An arginine on a strand of the target lies between a glutamate and a pair of phenylalanines of the antibody, meeting charged and aromatic side chains at once. The target is a glutaredoxin domain-containing protein from Pseudomonadaceae, and the binder is an antibody Fv.

Target sequence: MSDNYLYQKDGCPFAAKASQLLDRHGITYRVHVFADETEERMFKEEQGVSTTPQIFLDGQRIGGYDELAAHFGEQPEPV

Starting design: VH: QVQLQESGPGLVKPSETLSLTCTVSGFSISFSPLHWVRQAPGKGLEWLGVIDVKGKTEYNTPFTSRLTISVDTSKNQFSLKLSSVTAADTAVYYCARETWPPLAHWGQGTLVTVSS VL: EIVLTQSPDFQSVTPKEKVTITCRASQSVRKSLHWYQQKPDQSPKLLIKHASTLLSGIPSRFSGSGSGTDFTLTINSLEAEDAATYYCQQSRKFPFTFGQGTKLEIK

Predicted structure:
């Protein structure tokens, strides 16, 4: 399934947790790290979101790390 | 400003290894999946492969035995090696960055001719 | 592997007219279908992502539509500078694939 994405800024602890969660569930996904704040802002505007990371599964936006944890029926871990 | 630039020999002899480097600026090569795409003269675009941020590669089926994509993080470069080339490998070779649009940033392309 | 078939392969067009290019996928790619423009001796340029999202800086005469297997790129009121080859590309599954291209020329 190649429609799984994680969009993040560099060094984000929530993105690291999301990656760990996706890996633990055997999900194949592609990671996109924004080059700068301009790219991140344009992404947020385009997607209508206020935060990153943002996770997409099968082309559907799940949300951030907390939403991804809930998607798998789990409690988010603190960062 | 994000920029990608291909470099390498423009002429490669049959049966030898084609080796190209893509130098990247404006972002770290560890930020995005990075792709190689080629175009034979007068022909369409052909996807060759990708290396993702974790270093995992995917190659187009005809190239799985001949193609290697690798990164050199210290130089902010990634490379393509294609072994056992023939005239059919003559093409313009592009490197490209996959971002929140799919392949939004492309190099200028470099022509590689395979000839004796 | 997902095969993308474009139609037509070639079209000679008059400025100001509407141009429609189609891309048909051999299996569903959902919205993971993108359109590129390539002018002679240039790199491809991304025009439209995810079937219908126009990239910043691309003229509004370009639009895209479709989902699943049938996709359309439309140029309303063609300009002379739009003479180029157009490619669709899917990112639903590896290997990524391109359509064979549609060449537009000005009459």
């Amino acid at each position: 399934m190649s429609d799984n994405y994680l969009y993040q800024k560099d060094g984000c602890p929530f993105a690291a947790k999301a990656s760990q969660l996706l890996d633990r569930h055997g999900i194949t996904y592609r990671v996109h790290v924004f080059a700068d704040e301009t790219e991140e802002r344009m992404f947020k505007e385009e997607q209508g979101v206020s935060t990153t990371p943002q996770i997409f599964l099968d082309g559907q936006r799940i949300g951030g790390y907390d939403e991804l944890a809930a998607h798998f029926g789990e409690q988010p871990e603190p960062v | 400003q994000v920029q990608l630039q291909e470099s390498g020999p423009g002429l490669v002899k049959p049966s030898e290894t084609l080796s190209l480097t893509c130098t990247v600026s404006g972002f770290s090569i560890s930020f995005s999946p990075l792709h190689w795409v080629r175009q034979a003269p007068g022909k369409g675009l052909e996807w060759l492969g990708v290396i993702d941020v974790k270093g995992k590669t995917e190659y187009n089926t005809p190239f799985t035995s001949r193609l290697t994509i690798s990164v050199d993080t210290s130089k902010n470069q990634f490379s393509l090696k294609l072994s056992s080339v023939t005239a059919a490998d003559t093409a313009v070779y592009y490197c490209a960055r996959e971002t929140w649009p799919p392949l939004a940033h492309w190099g200028q392309g470099t022509l590689v001719t395979v000839s004796s | 592997e997902i095969v993308l078939t474009q139609s037509p392969d070639f079209q000679s067009v008059t400025p100001k007219e509407k141009v429609t290019i189609t891309c048909r996928a051999s299996q569903s790619v959902r919205k993971s279908l993108h359109w590129y423009q390539q002018k002679p001796d240039q790199s491809p340029k991304l025009l439209i992502k995810h079937a219908s999202t126009l990239l910043s800086g691309i003229p509004s005469r370009f639009s895209g539509s479709g989902s699943g297997t049938d996709f359309t790129l439309t140029i309303n009121s063609l300009e002379a500078e739009d003479a180029a080859t157009y490619y669709c590309q899917q990112s639903r599954k590896f290997p990524f694939t391109f359509g064979q291209g549609t060449k537009l020329e000005i009459k």

Residues are numbered sequentially along each chain, not by an antibody convention, and the arginine is target R30. All structures and mutational effects here come from computation, with no experimental measurement. Each mutant is compared with the parent, meaning the best design so far.

Heavy R97Q, in CDR-H3, is predicted to impair binding. The parent's arginine forms a salt bridge with E39 on a target helix, which a neutral glutamine cannot do. Loss of that pairing is the likely cause, although the mutant complex cannot be modelled reliably.

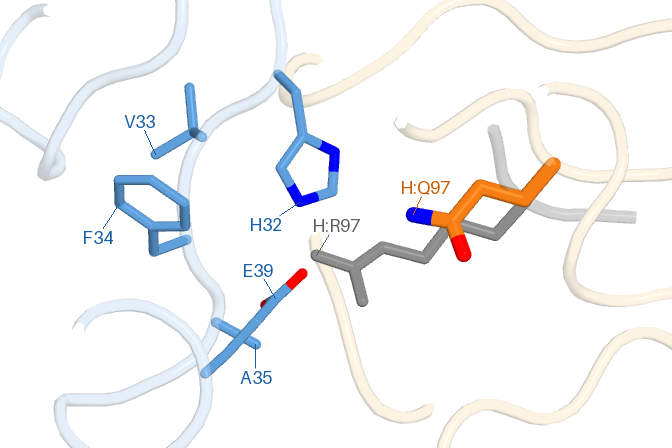
Heavy R97Q, with the old side chain in gray, the new one in orange, and target H32, V33, F34, A35 and E39 in blue. Here and below, any dashes link polar atoms that lie close in one sampled model; a bond that most other predictions lack is treated as absent in the text.

Heavy R97Y is expected to be a much weaker binder. Tyrosine also removes the charge facing target E39, and its rigid ring may be harder to accommodate than glutamine. The placement of this mutant is again uncertain, so the steric argument is tentative.

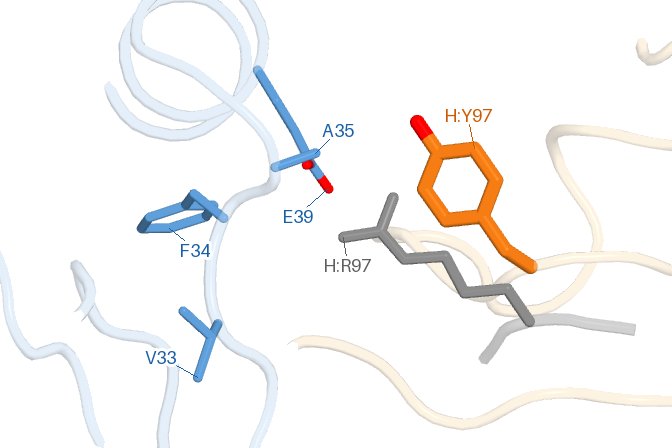
Heavy R97Y with target V33, F34, A35 and E39.

In CDR-H1, heavy P33F is computed to be strongly unfavorable. The proline only grazes target R30 and V31. No dependable model of the mutant emerges, but phenylalanine may crowd this strand, or the loop may need proline's restricted backbone.

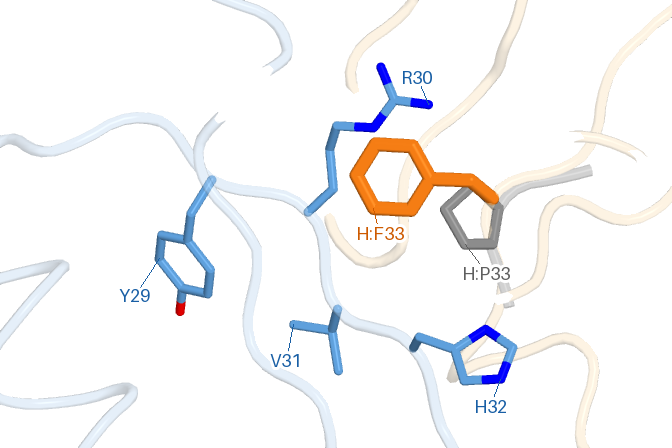
Heavy P33F beside target Y29, R30, V31 and H32.

Heavy F31N, in the same loop, is expected to hurt. The parent's ring rests against target D10, V33 and A35, while its backbone hydrogen bonds to that of V33. A small, polar asparagine probably cannot replace this packing, though its own contacts remain unresolved.

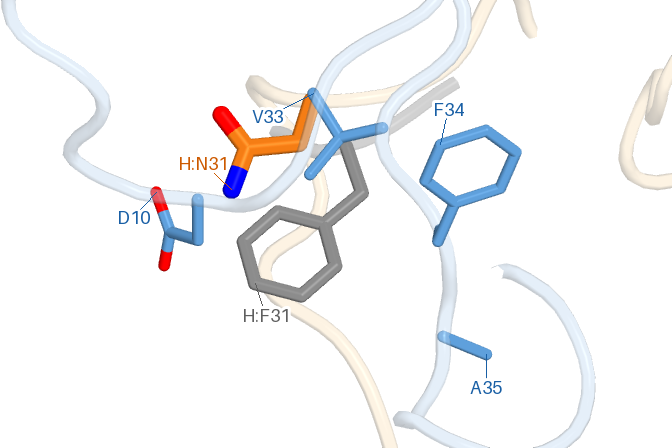
Heavy F31N with target D10, V33, F34 and A35.

Heavy T99S, in CDR-H3, leaves predicted binding about the same. Threonine brushes target Y7 and H32, whereas serine brushes only H32. The missing methyl group appears to contribute little, and the parent keeps threonine.

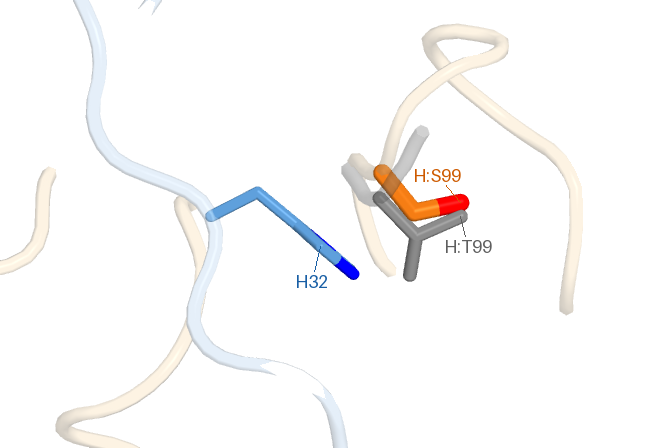
Heavy T99S next to target H32.

Light S91E, in CDR-L3, is predicted to improve binding greatly. The backbone hydrogen bond to target S2 persists, and the longer side chain now lies against target Y5, hydrogen bonds to it, and forms a salt bridge with target R30. A carboxylate suits a spot offering both a hydroxyl and a positive charge, which plausibly explains the gain. Elsewhere, light R92 and K93 settle against target M1, and heavy E98 gains packing with target R30 while losing a backbone hydrogen bond to target H32. This mutant becomes the parent.

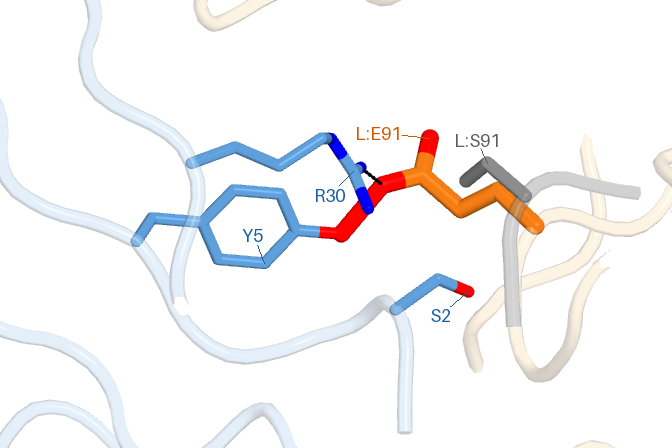
Light S91E with target S2, Y5 and R30.

In CDR-H2, heavy K54R is expected to help. Like lysine, arginine forms a salt bridge with target D23 and a hydrogen bond to target Y29. It also bonds to the Y29 backbone and lies against Y29 and V31, so its broad, flat guanidinium group seems to use more of this surface at the same charge. The light chain gains contacts too, including a backbone hydrogen bond from F94 to target S2. The mutation is carried forward with light S91E.

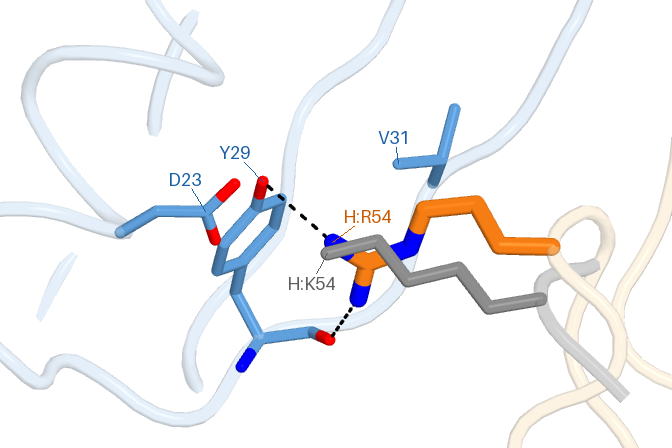
Heavy K54R with target D23, Y29 and V31.

Light R92Y, in CDR-L3, is computed to be highly unfavorable. The arginine forms salt bridges with target D3 and D58, contacts M1, and makes backbone hydrogen bonds with S2. Tyrosine merely leans against D3. These target aspartates apparently call for a positive charge that aromatic bulk cannot replace.

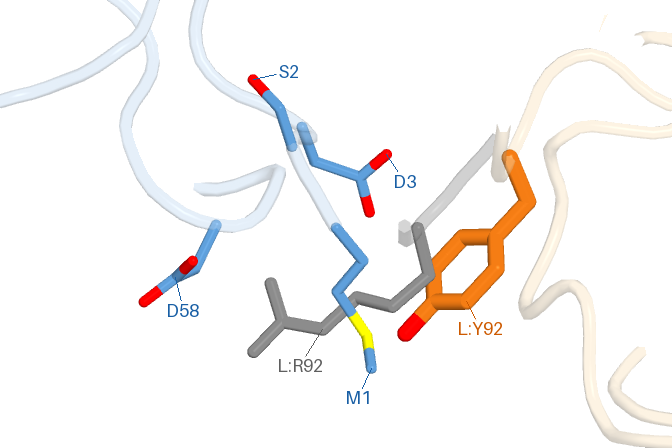
Light R92Y among target M1, S2, D3 and D58.

Further along that loop, light F94S is predicted to impair binding severely. Serine retains the backbone hydrogen bond to target S2 but gives up the ring's packing against target S2 and R30. Light E91 also loses its hydrogen bonds to target S2 and Y5, suggesting that the ring supports neighboring polar contacts.

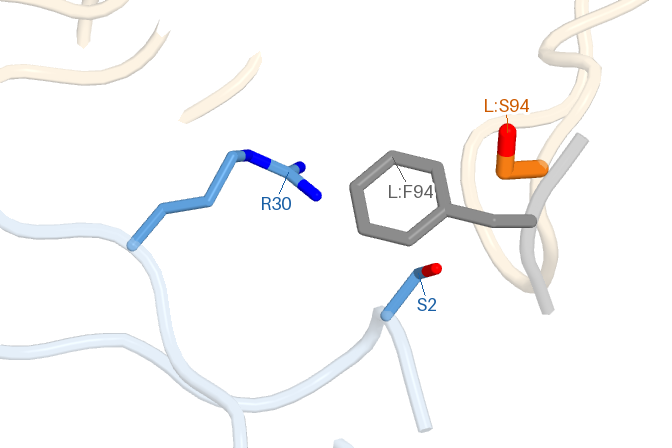
Light F94S with target S2 and R30.

Heavy R54I is expected to be a far weaker binder. Isoleucine makes no lasting contact with the target, forfeiting the salt bridge to D23, the hydrogen bonds to Y29 and the packing against Y29 and V31. Taken with the lysine result, this implies that the position needs reach and positive charge.

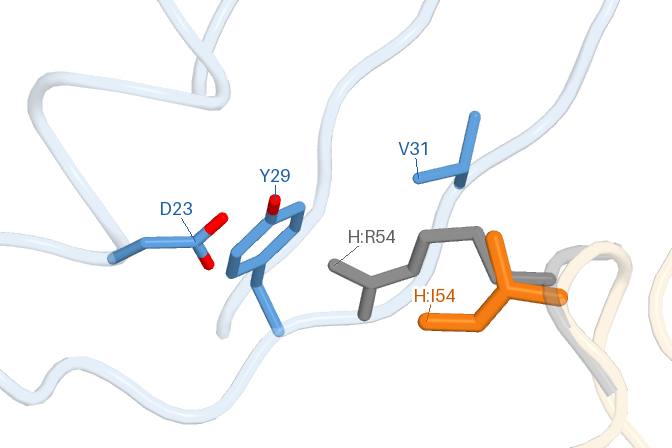
Heavy R54I with target D23, Y29 and V31.

In CDR-L1, light R30D is expected to hurt considerably. This binder arginine only skims target D58 and Q60 in the parent, and aspartate holds no steady contact. A negative charge may be unwelcome near target D58. Heavy E98 also loses contacts with target R30 and H32, so the effect may spread across the interface; the faint local contacts alone do not explain its size.

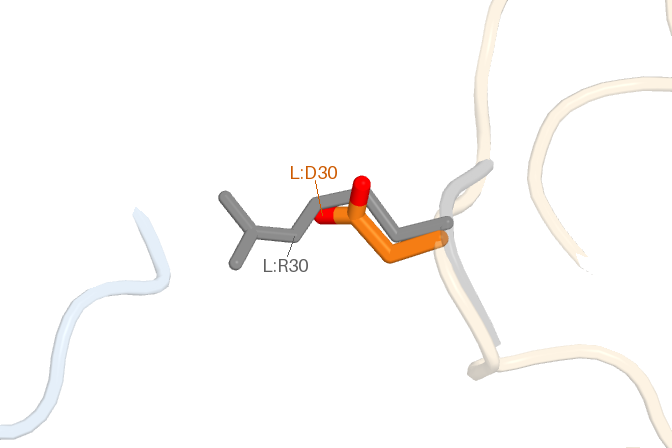
Light R30D, with the old binder laid onto the new pose and no target residue near enough to draw.

Heavy P101L, in CDR-H3, is computed to be strongly favorable. Proline has no persistent target contact, and leucine just reaches target E46. Meanwhile, light R30 gains a hydrogen bond to the backbone of target D58, and light S32 loses its packing against target D3. These small changes do not account for so large a gain, though removing proline might let the loop settle more comfortably. This mutant becomes the parent.

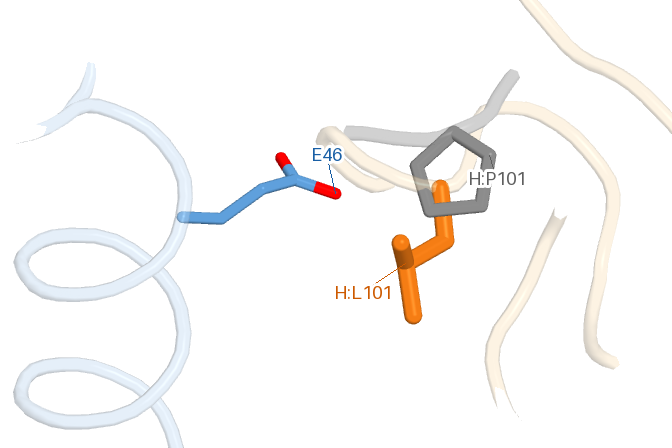
Heavy P101L near target E46.

Light S32T, in CDR-L1, is computed to be roughly neutral. Both residues hydrogen bond to target D3, and threonine adds packing there, while light R30 loses its bond to the target D58 backbone. Either hydroxyl seems adequate, and serine stays.

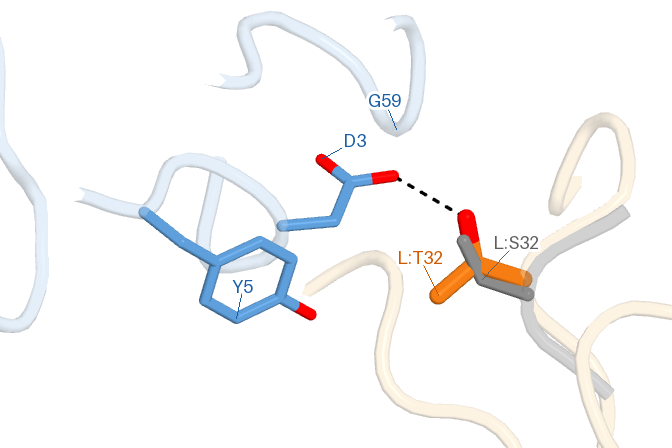
Light S32T with target D3, Y5 and G59.

Heavy E98W, in CDR-H3, is predicted to impair binding sharply. Glutamate lies against target R30 and H32, forming a salt bridge with the former and hydrogen bonds with the latter. Tryptophan instead contacts target Y5, Y7 and R30 without those bonds, and light F94 loses its contact with target R30. Other heavy residues pick up contacts with target H32, but these evidently do not make up for the carboxylate.

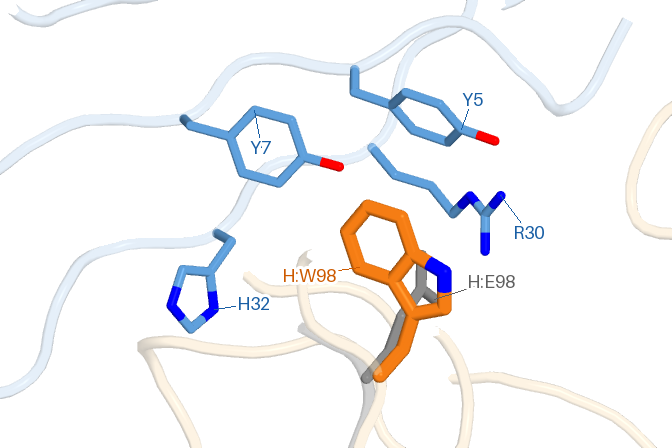
Heavy E98W with target Y5, Y7, R30 and H32.

At the next position, heavy T99E is computed to be very unfavorable. Threonine's glancing contacts with target Y7 and H32 give way to a negative charge near target E39, and heavy W100 loses its hydrogen bond to target E46. Repulsion probably outweighs the new contacts of heavy L101 with target Y5 and Y7, an interpretation consistent with the tolerance for neutral serine.

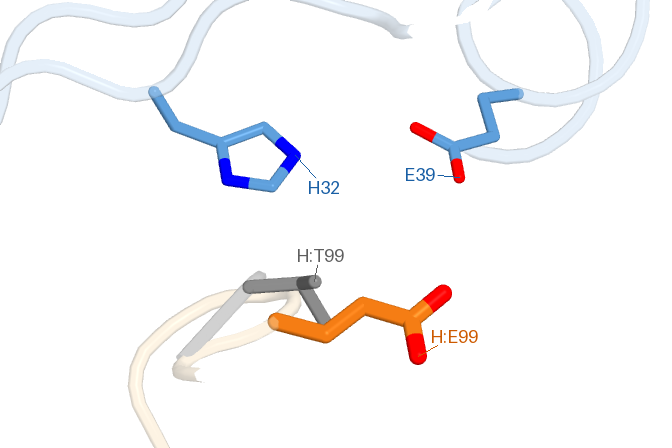
Heavy T99E with target H32 and E39.

The best design overall combines light S91E, heavy K54R and heavy P101L, and is expected to be a much stronger binder than the starting design.

Final design: VH: QVQLQESGPGLVKPSETLSLTCTVSGFSISFSPLHWVRQAPGKGLEWLGVIDVRGKTEYNTPFTSRLTISVDTSKNQFSLKLSSVTAADTAVYYCARETWLPLAHWGQGTLVTVSS VL: EIVLTQSPDFQSVTPKEKVTITCRASQSVRKSLHWYQQKPDQSPKLLIKHASTLLSGIPSRFSGSGSGTDFTLTINSLEAEDAATYYCQQERKFPFTFGQGTKLEIK

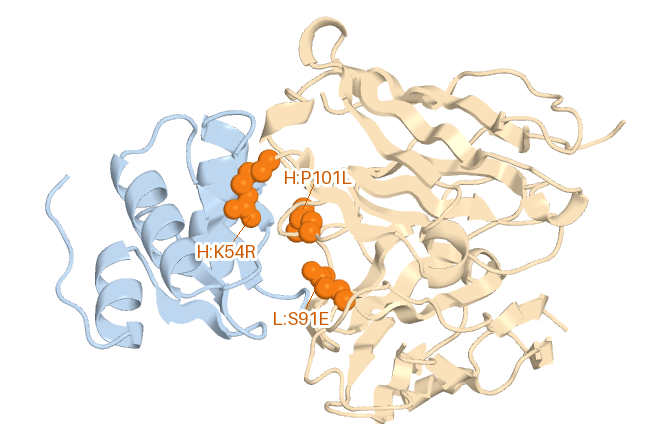
The final complex, with the target in pale blue, the binder in pale orange, and the side chains that differ from the start as orange spheres.

Against this target, the predictions favor charges matched site by site. Target R30 is best served by glutamates at heavy 98 and light 91, with the aromatic light F94 alongside. The target's acidic residues favor arginines: heavy 54 for D23, heavy 97 for E39, and light 92 for D3 and D58. Heavy F31 supplies aromatic packing near target V33 and A35. In the model, heavy W100 covers target Y7, F34 and the helix bearing M42 and F43, and light K49 pairs with target E46, though neither is tested by mutation.

Among positions with lighter contact, the predictions prefer leucine to proline at heavy 101 and accept serine or threonine at heavy 99 and light 32. They disfavor acidic residues at heavy 99 and light 30, a bulky ring in place of heavy P33, small polar replacements for heavy F31 or light F94, and the exchange of a salt bridge for a neutral side chain, even a large aromatic one.